A site that mixes exposed hydrocarbon with charged side chains poses a chemical problem: a binder has to cover the greasy parts without stranding the charges away from water. Here that site was a largely helical surface of a DUF3572 domain-containing protein from Alphaproteobacteria, and the binder was a nanobody. No experiments were involved, so all structures and binding effects are computed predictions.

Target sequence: MPKDNDRGRGAPLETARQLALDALLFLAGDTLRITKFLNVTGMEAATLRERARDDETLIAVLEYLLADETLLFVFAANGSHRPDEVAPALERLQREGDMSGGRR

Starting nanobody: EVQLQESGGGLVQAGGSLRLSCAASGRTFGISAMGWFRQAPGKEREFVAEIKLSDGSTYYADSVKGRFTISRDNAKNTVYLQMNSLKPEDTAVYYCAAVQSELLGLIYWGQGTQVTVSS

Co-folded model of the target and the binder:
Amino acid sequence: MPKDNDRGRGAPLETARQLALDALLFLAGDTLRITKFLNVTGMEAATLRERARDDETLIAVLEYLLADETLLFVFAANGSHRPDEVAPALERLQREGDMSGGRR
Amino acid sequence: EVQLQESGGGLVQAGGSLRLSCAASGRTFGISAMGWFRQAPGKEREFVAEIKLSDGSTYYADSVKGRFTISRDNAKNTVYLQMNSLKPEDTAVYYCAAVQSELLGLIYWGQGTQVTVSS
Repeated sequence: MPKDNDRGRGAPLETARQLALDALLFLAGDTLRITKFLNVTGMEAATLRERARDDETLIAVLEYLLADETLLFVFAANGSHRPDEVAPALERLQREGDMSGGRR
Repeated sequence: EVQLQESGGGLVQAGGSLRLSCAASGRTFGISAMGWFRQAPGKEREFVAEIKLSDGSTYYADSVKGRFTISRDNAKNTVYLQMNSLKPEDTAVYYCAAVQSELLGLIYWGQGTQVTVSS
């Protein structure tokens, strides 16, 4: 089995994680945006700080963006991303959690 | 992701000076502070100096106050550590660190640069 195929297997997951972290940083760079995010998700700022890189947190960020189309467009324009990249990234992160947990 | 590259380490006699540099690259938006830590053989990594990028405030470990100066070049996302009056106990690997987002406190580390101070 060629190593080239194995080298590509992790890139979509890491790309999805980086996109979600970019989204979190976008929210955290504006007081009104991050406050609304914390209020909607019920998360405290200290918890967000501790768990910023956890896949569950990153999933919550992408779900939040996808529920607000105007905000999604602003994020995409600011970060040189396309709005249509976010849903696939969310699906990739959710698939990783499903594979590791395997639960119903 | 933020990448940090240190440079300027080396061998110097006690009483001498060195200047370390750390350049940040990659996804550098939102970096709120940069600084230096060091780790001597067999010891825990310890804080040396920090500069807050918002207002330029600097902070130093007691062991280096008056001898070390941290400064920055905002145009290049680069910080410097000027180390004067070096002592053998300053011998360590020096690591650059950056904090991204004041709220999130995401920390990034460089690979380290060796500083060796001979008697």

Numbering runs sequentially along each chain rather than by an antibody scheme. At the start, the binder's CDR3 laid Gln100, Leu103, Leu104 and Leu106 across the target's Leu21, Leu24, Leu25, Ala28, Ile34 and Leu48, while its Tyr108 hydrogen-bonded to target Arg53. From CDR1, Arg27 paired with target Asp22 and Phe29 rested on target Leu25. Every swap below was in the binder, and each variant was built on and compared with the reference, meaning the best design up to that point.

Together, p.Arg27His, p.Leu103Phe and p.Leu106Ile were predicted to improve binding greatly. His27 replaced the salt bridge to target Asp22 with a hydrogen bond. Phe103, like the leucine before it, touched target Ala28 and Ile34 and made a backbone hydrogen bond to Arg49. Ile106 let go of target Leu21. The larger ring at 103 may have covered the hydrophobic surface better, but no swap could be credited alone. All three entered the reference.

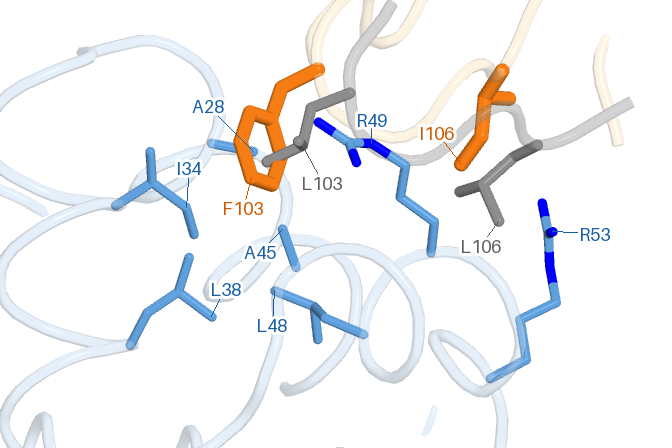
Swaps p.Leu103Phe and p.Leu106Ile near target Ala28, Ile34 and Arg53, with old side chains gray, new ones orange and target residues blue. Only one of the repeated predictions is pictured each time, with dashes for its possible hydrogen bonds; the text follows the consensus of the predictions, so the two can differ.

The predicted effect of p.Gly105Arg was strongly affinity-reducing. This CDR3 glycine had made no lasting contact, yet with arginine the complex could not be modelled reliably. The loop may have needed glycine's flexibility, or a long cation may have sat badly near target Arg49.

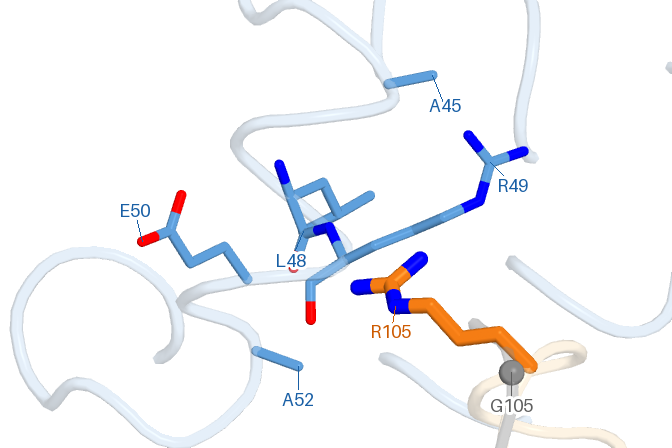
Swap p.Gly105Arg, overlaid on the reference pose, near target Leu48, Arg49 and Glu50.

With p.Phe29Arg, p.Gln100Met and p.Tyr108Trp, the modelled complex seemed far more loosely bound, and no dependable arrangement emerged. Phe29 and Gln100 had both rested on target Leu25, and Tyr108 had bonded to Arg53. Putting a charge beside leucine or removing the tyrosine hydroxyl could each have contributed.

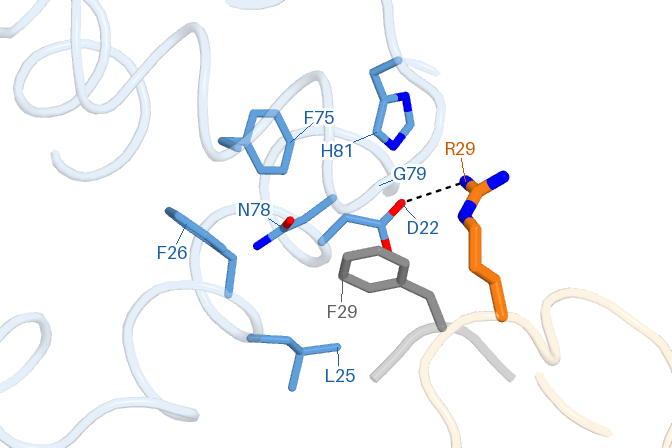
Swap p.Phe29Arg near target Asp22, Leu25 and Phe26.

Combining p.Gly30Tyr, p.Asp55Gly and p.Ile106Leu improved predicted binding. Where glycine had offered nothing, Tyr30 in CDR1 lay against target Leu25 and Phe26, although neighbouring Phe29 lost its contacts. The restored Leu106 leaned on target Arg53, as did Tyr108, while position 55 in CDR2 stayed out of contact. The added aromatic surface was a plausible but unisolated cause, and this variant became the reference.

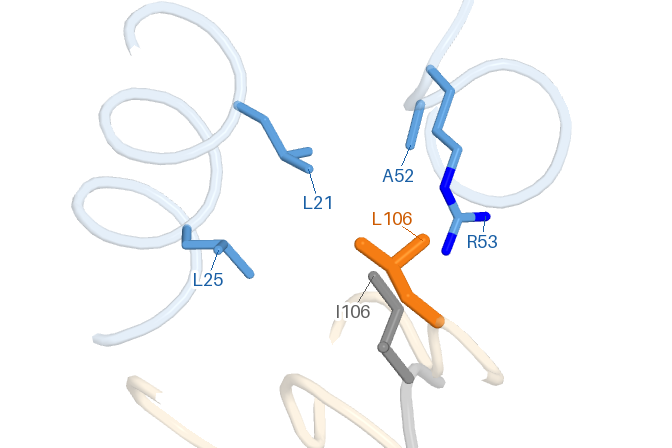
Swap p.Ile106Leu near target Leu21, Leu25, Ala52 and Arg53.

On its own, p.Ile107Glu was computed to be affinity-enhancing. Both residues only grazed target Arg53, and Tyr108 stopped packing against that arginine, so the contacts did not explain the gain. An acid near a positive patch may have helped at a distance. Glu107 was carried forward.

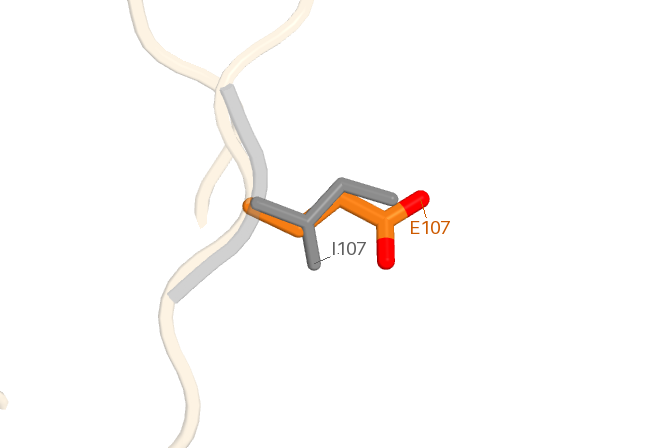
Swap p.Ile107Glu, with no target residue close enough to be drawn.

With p.Leu104Tyr, the predicted complex looked much more loosely bound and had no trustworthy pose. Leu104 had nestled among target Leu24, Ala28 and Leu48. That aliphatic hollow was probably too small for a long ring with a polar tip.

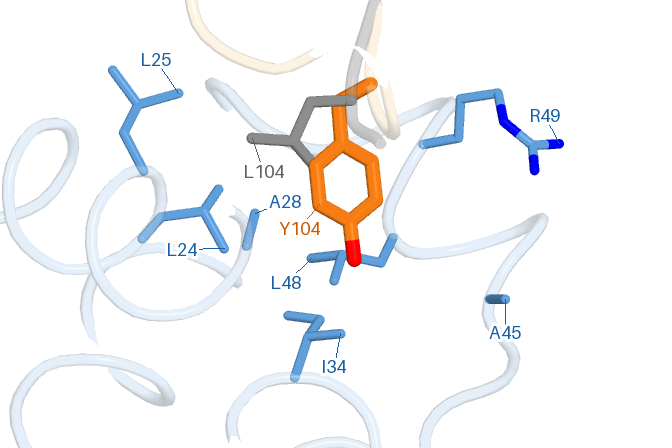
Swap p.Leu104Tyr among target Leu24, Ala28 and Leu48.

The set p.His27Arg, p.Ala33Ser and p.Phe103Leu weakened predicted binding sharply. Arg27 regained its salt bridge to target Asp22, and position 33 remained off the interface. Phe103 had by then reached target Ala28, Ile34, Ala45 and Arg49, whereas leucine kept only Ile34 and the backbone bond to Arg49. The shrunken coverage was a likely cost, and the salt bridge did not rescue the variant.

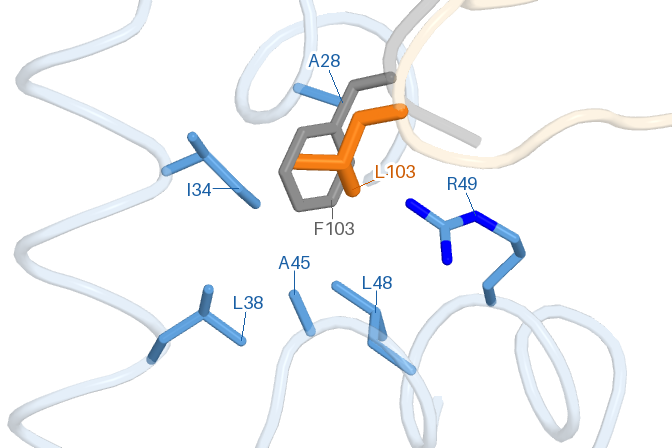
Swap p.Phe103Leu near target Ala28, Ile34, Ala45 and Arg49.

The single swap p.Phe103Gln came out as affinity-reducing in the prediction. Glutamine retained target Ala28 and the backbone bond to Arg49 but lost Ile34 and Ala45, and the binder's Tyr30 slipped off target Phe26. Since the backbone bond survived, the ring's nonpolar contact appeared to matter in its own right.

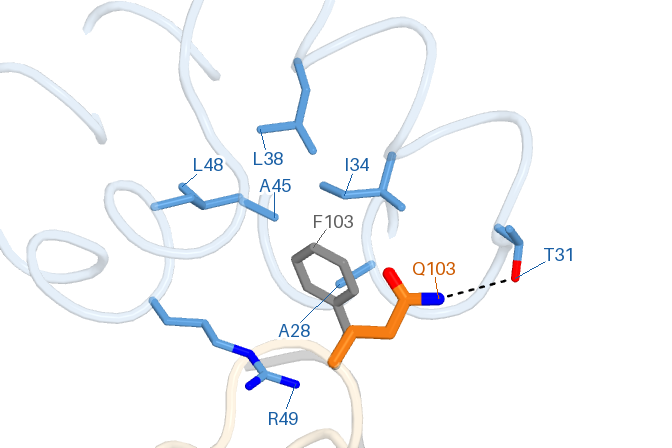
Swap p.Phe103Gln near target Ala28, Ile34 and Arg49.

With p.Ser101Asp, p.Phe103Met and p.Tyr108His, the computed complex appeared far less tightly bound, and its placement was uncertain. Ser101 had skimmed target Leu25 and Ala28, unpromising neighbours for a carboxylate. The variant also gave up the phenyl ring at 103 and the tyrosine that bonded to target Arg53, so the cause remained unresolved.

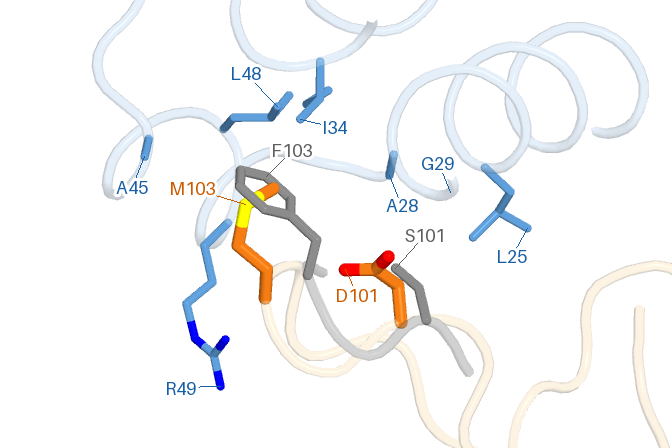
Swaps p.Phe103Met and p.Ser101Asp near target Leu25, Ala28 and Ile34.

Introducing p.Gln100Leu, p.Phe103Leu and p.Leu104Asp was predicted to weaken binding severely. No credible pose remained to show new contacts. Burying an acid between target Leu24 and Leu48 would be expected to carry a heavy cost in lost hydration, though the other swaps also altered residues touching the target.

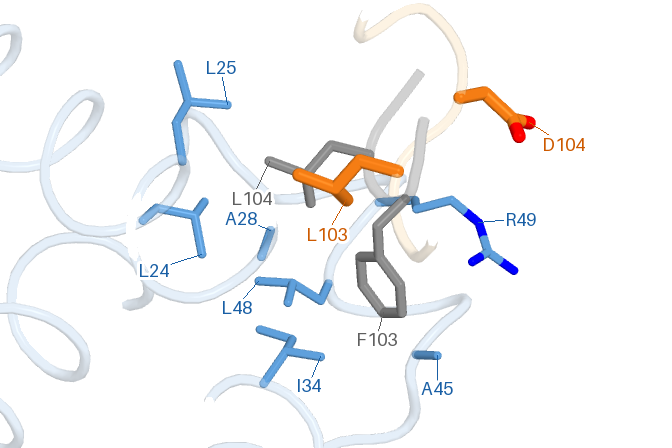
Swaps p.Phe103Leu and p.Leu104Asp near target Leu24, Ile34 and Leu48.

The prediction classed p.Phe103Asp as strongly affinity-reducing. Aspartate only brushed target Ala28, Ile34 and Arg49, and the backbone hydrogen bond disappeared. Despite the nearby arginine, no salt bridge formed. Short and charged, aspartate fared worse than glutamine had, consistent with a patch that favored nonpolar cover.

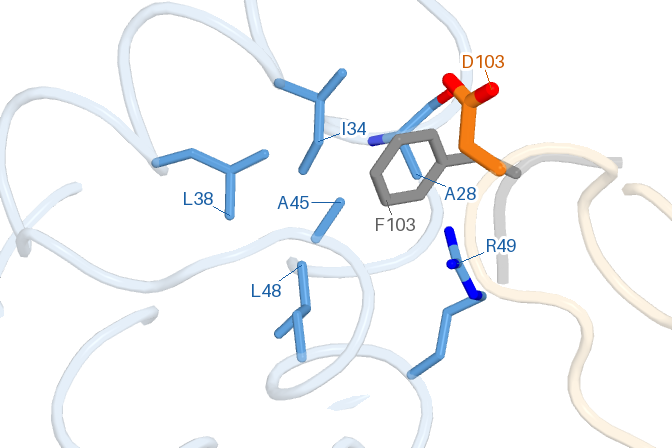
Swap p.Phe103Asp near target Ala28, Ile34 and Arg49.

With p.His27Gln, p.Phe103Trp and p.Tyr108Arg, the modelled complex seemed much looser. Trp103 lost target Ala28 but reached Leu38 and Leu48 and kept the backbone bond. Meanwhile Gln27 lost the hydrogen bond to target Asp22, and Arg108, now sharing the charge of target Arg53, made no lasting contact. Those polar losses may have outweighed the broader packing, so tryptophan itself could not be judged.

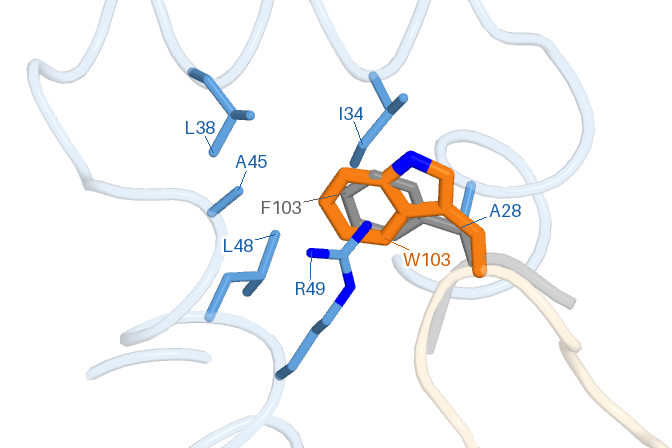
Swap p.Phe103Trp near target Ile34, Leu38, Leu48 and Arg49.

Together, p.Tyr30Phe, p.Phe103Leu and p.Leu104Val greatly weakened predicted binding and left no reliable pose. Each trimmed a contacting side chain. Position 30 lost the hydroxyl that had come to bond with target Asn78, 103 lost its ring, and 104 became shorter, perhaps too short for the hollow by target Leu24 and Leu48.

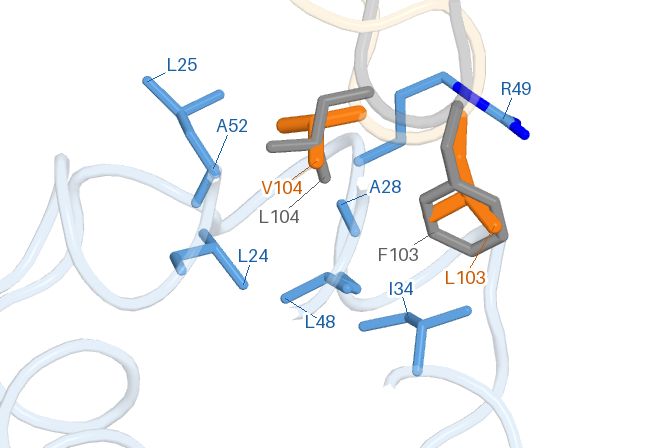
Swaps p.Phe103Leu and p.Leu104Val near target Leu24, Ala28 and Ile34.

By itself, p.Tyr108Ile was computed to be strongly affinity-reducing. Isoleucine could not hydrogen-bond to target Arg53, and the salt bridge from the binder's framework Glu1 to that arginine vanished too. New CDR1 contacts with target Asp22 and Asn78 did not compensate. Tyrosine may have helped hold Arg53 where both partners could reach it.

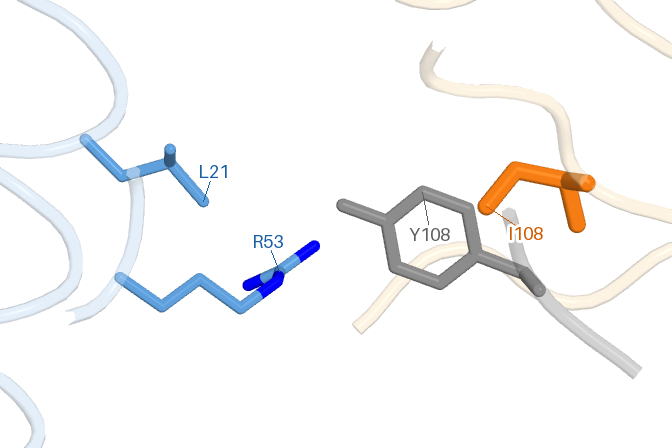
Swap p.Tyr108Ile near target Leu21 and Arg53.

With p.Tyr108Leu, the predicted complex seemed far more loosely held. The same two links to target Arg53 were lost, and the binder's Phe103 also left target Ala28. Two differently branched aliphatic residues had now given the same result, suggesting that hydrophobicity alone could not replace tyrosine's reach and hydroxyl.

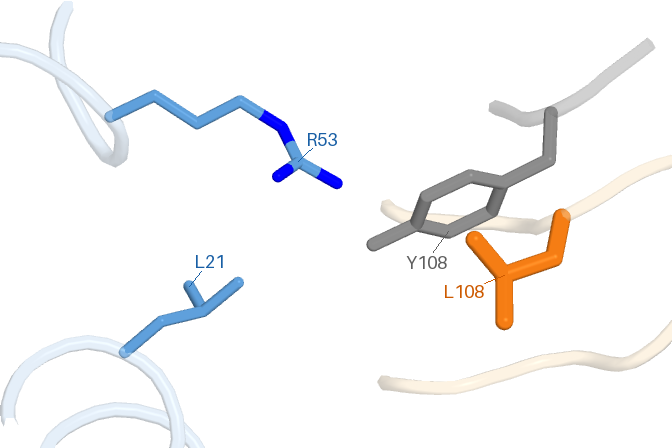
Swap p.Tyr108Leu near target Leu21 and Arg53.

The swap p.Leu104Ile had essentially no effect on predicted binding. Isoleucine touched the same target Leu24, Ala28 and Leu48, while the binder's Leu106 picked up target Leu21. The hollow apparently tolerated different branching at the same size. With no clear gain, the reference kept leucine.

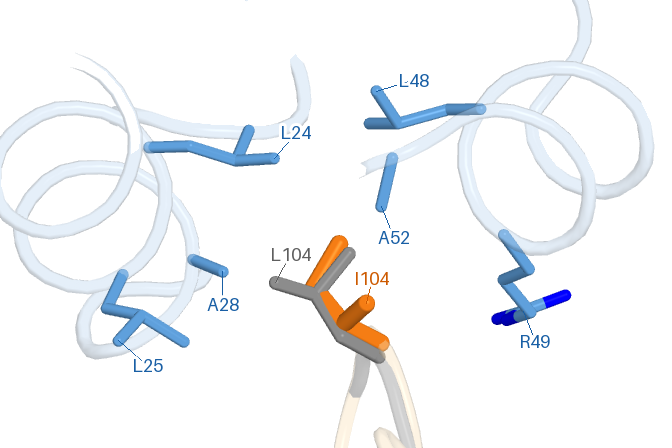
Swap p.Leu104Ile among target Leu24, Ala28 and Leu48.

The combination of p.His27Ser, p.Leu106Glu and p.Tyr108Asp was predicted to be strongly affinity-reducing, with no convincing pose. Serine was probably too short to replace histidine against target Gln18 and Asp22. Acids at 106 and 108 might have suited target Arg53, but they replaced a leucine near target Leu21 and Leu25 and the hydrogen-bonding tyrosine. Their individual effects could not be separated.

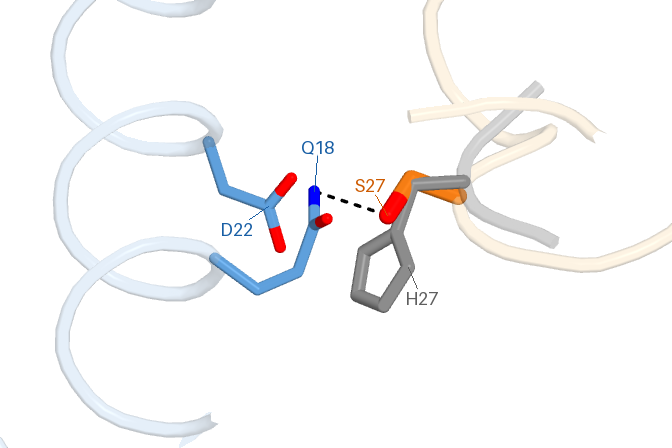
Swap p.His27Ser near target Gln18 and Asp22.

The best design overall was therefore the reference established by p.Ile107Glu. It carried p.Arg27His, p.Gly30Tyr, p.Asp55Gly, p.Leu103Phe and p.Ile107Glu, with position 106 back at leucine. It was predicted to bind far better than the starting nanobody, although confidence in its modelled interface was only moderate.

Final nanobody: EVQLQESGGGLVQAGGSLRLSCAASGHTFYISAMGWFRQAPGKEREFVAEIKLSGGSTYYADSVKGRFTISRDNAKNTVYLQMNSLKPEDTAVYYCAAVQSEFLGLEYWGQGTQVTVSS

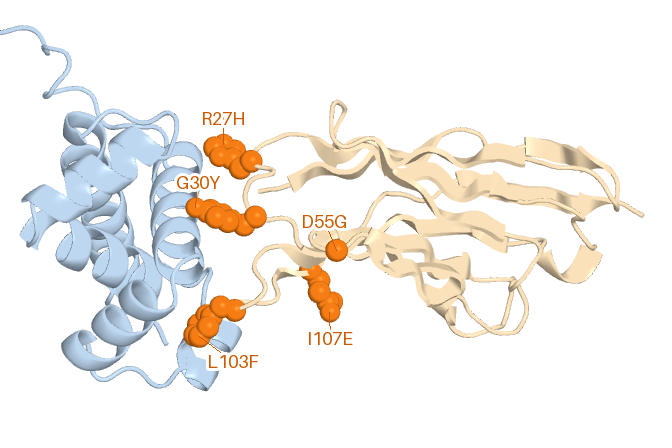
The whole final complex, with the target pale blue, the binder pale orange and side chains that differ from the start as orange spheres.

For this target, the predictions favored a hydrophobic CDR3 centre flanked by specific polar contacts. That meant phenylalanine at binder position 103 to cover target Ala28, Ile34, Ala45 and Arg49, leucine or isoleucine at 104 for the hollow by Leu24 and Leu48, and tyrosine at 108 to engage Arg53 alongside Glu1. They also favored glycine at 105 and glutamate at 107. Histidine at 27 against target Asp22, tyrosine at 30 against Leu25, Phe26 and Asn78, and glutamine at 100 against Leu25 completed the interface, but were only ever changed alongside other residues. The swaps to avoid, on these predictions, were small polar or acidic residues at 103, tyrosine and probably charge at 104, arginine at 105, and aliphatic replacements for Tyr108.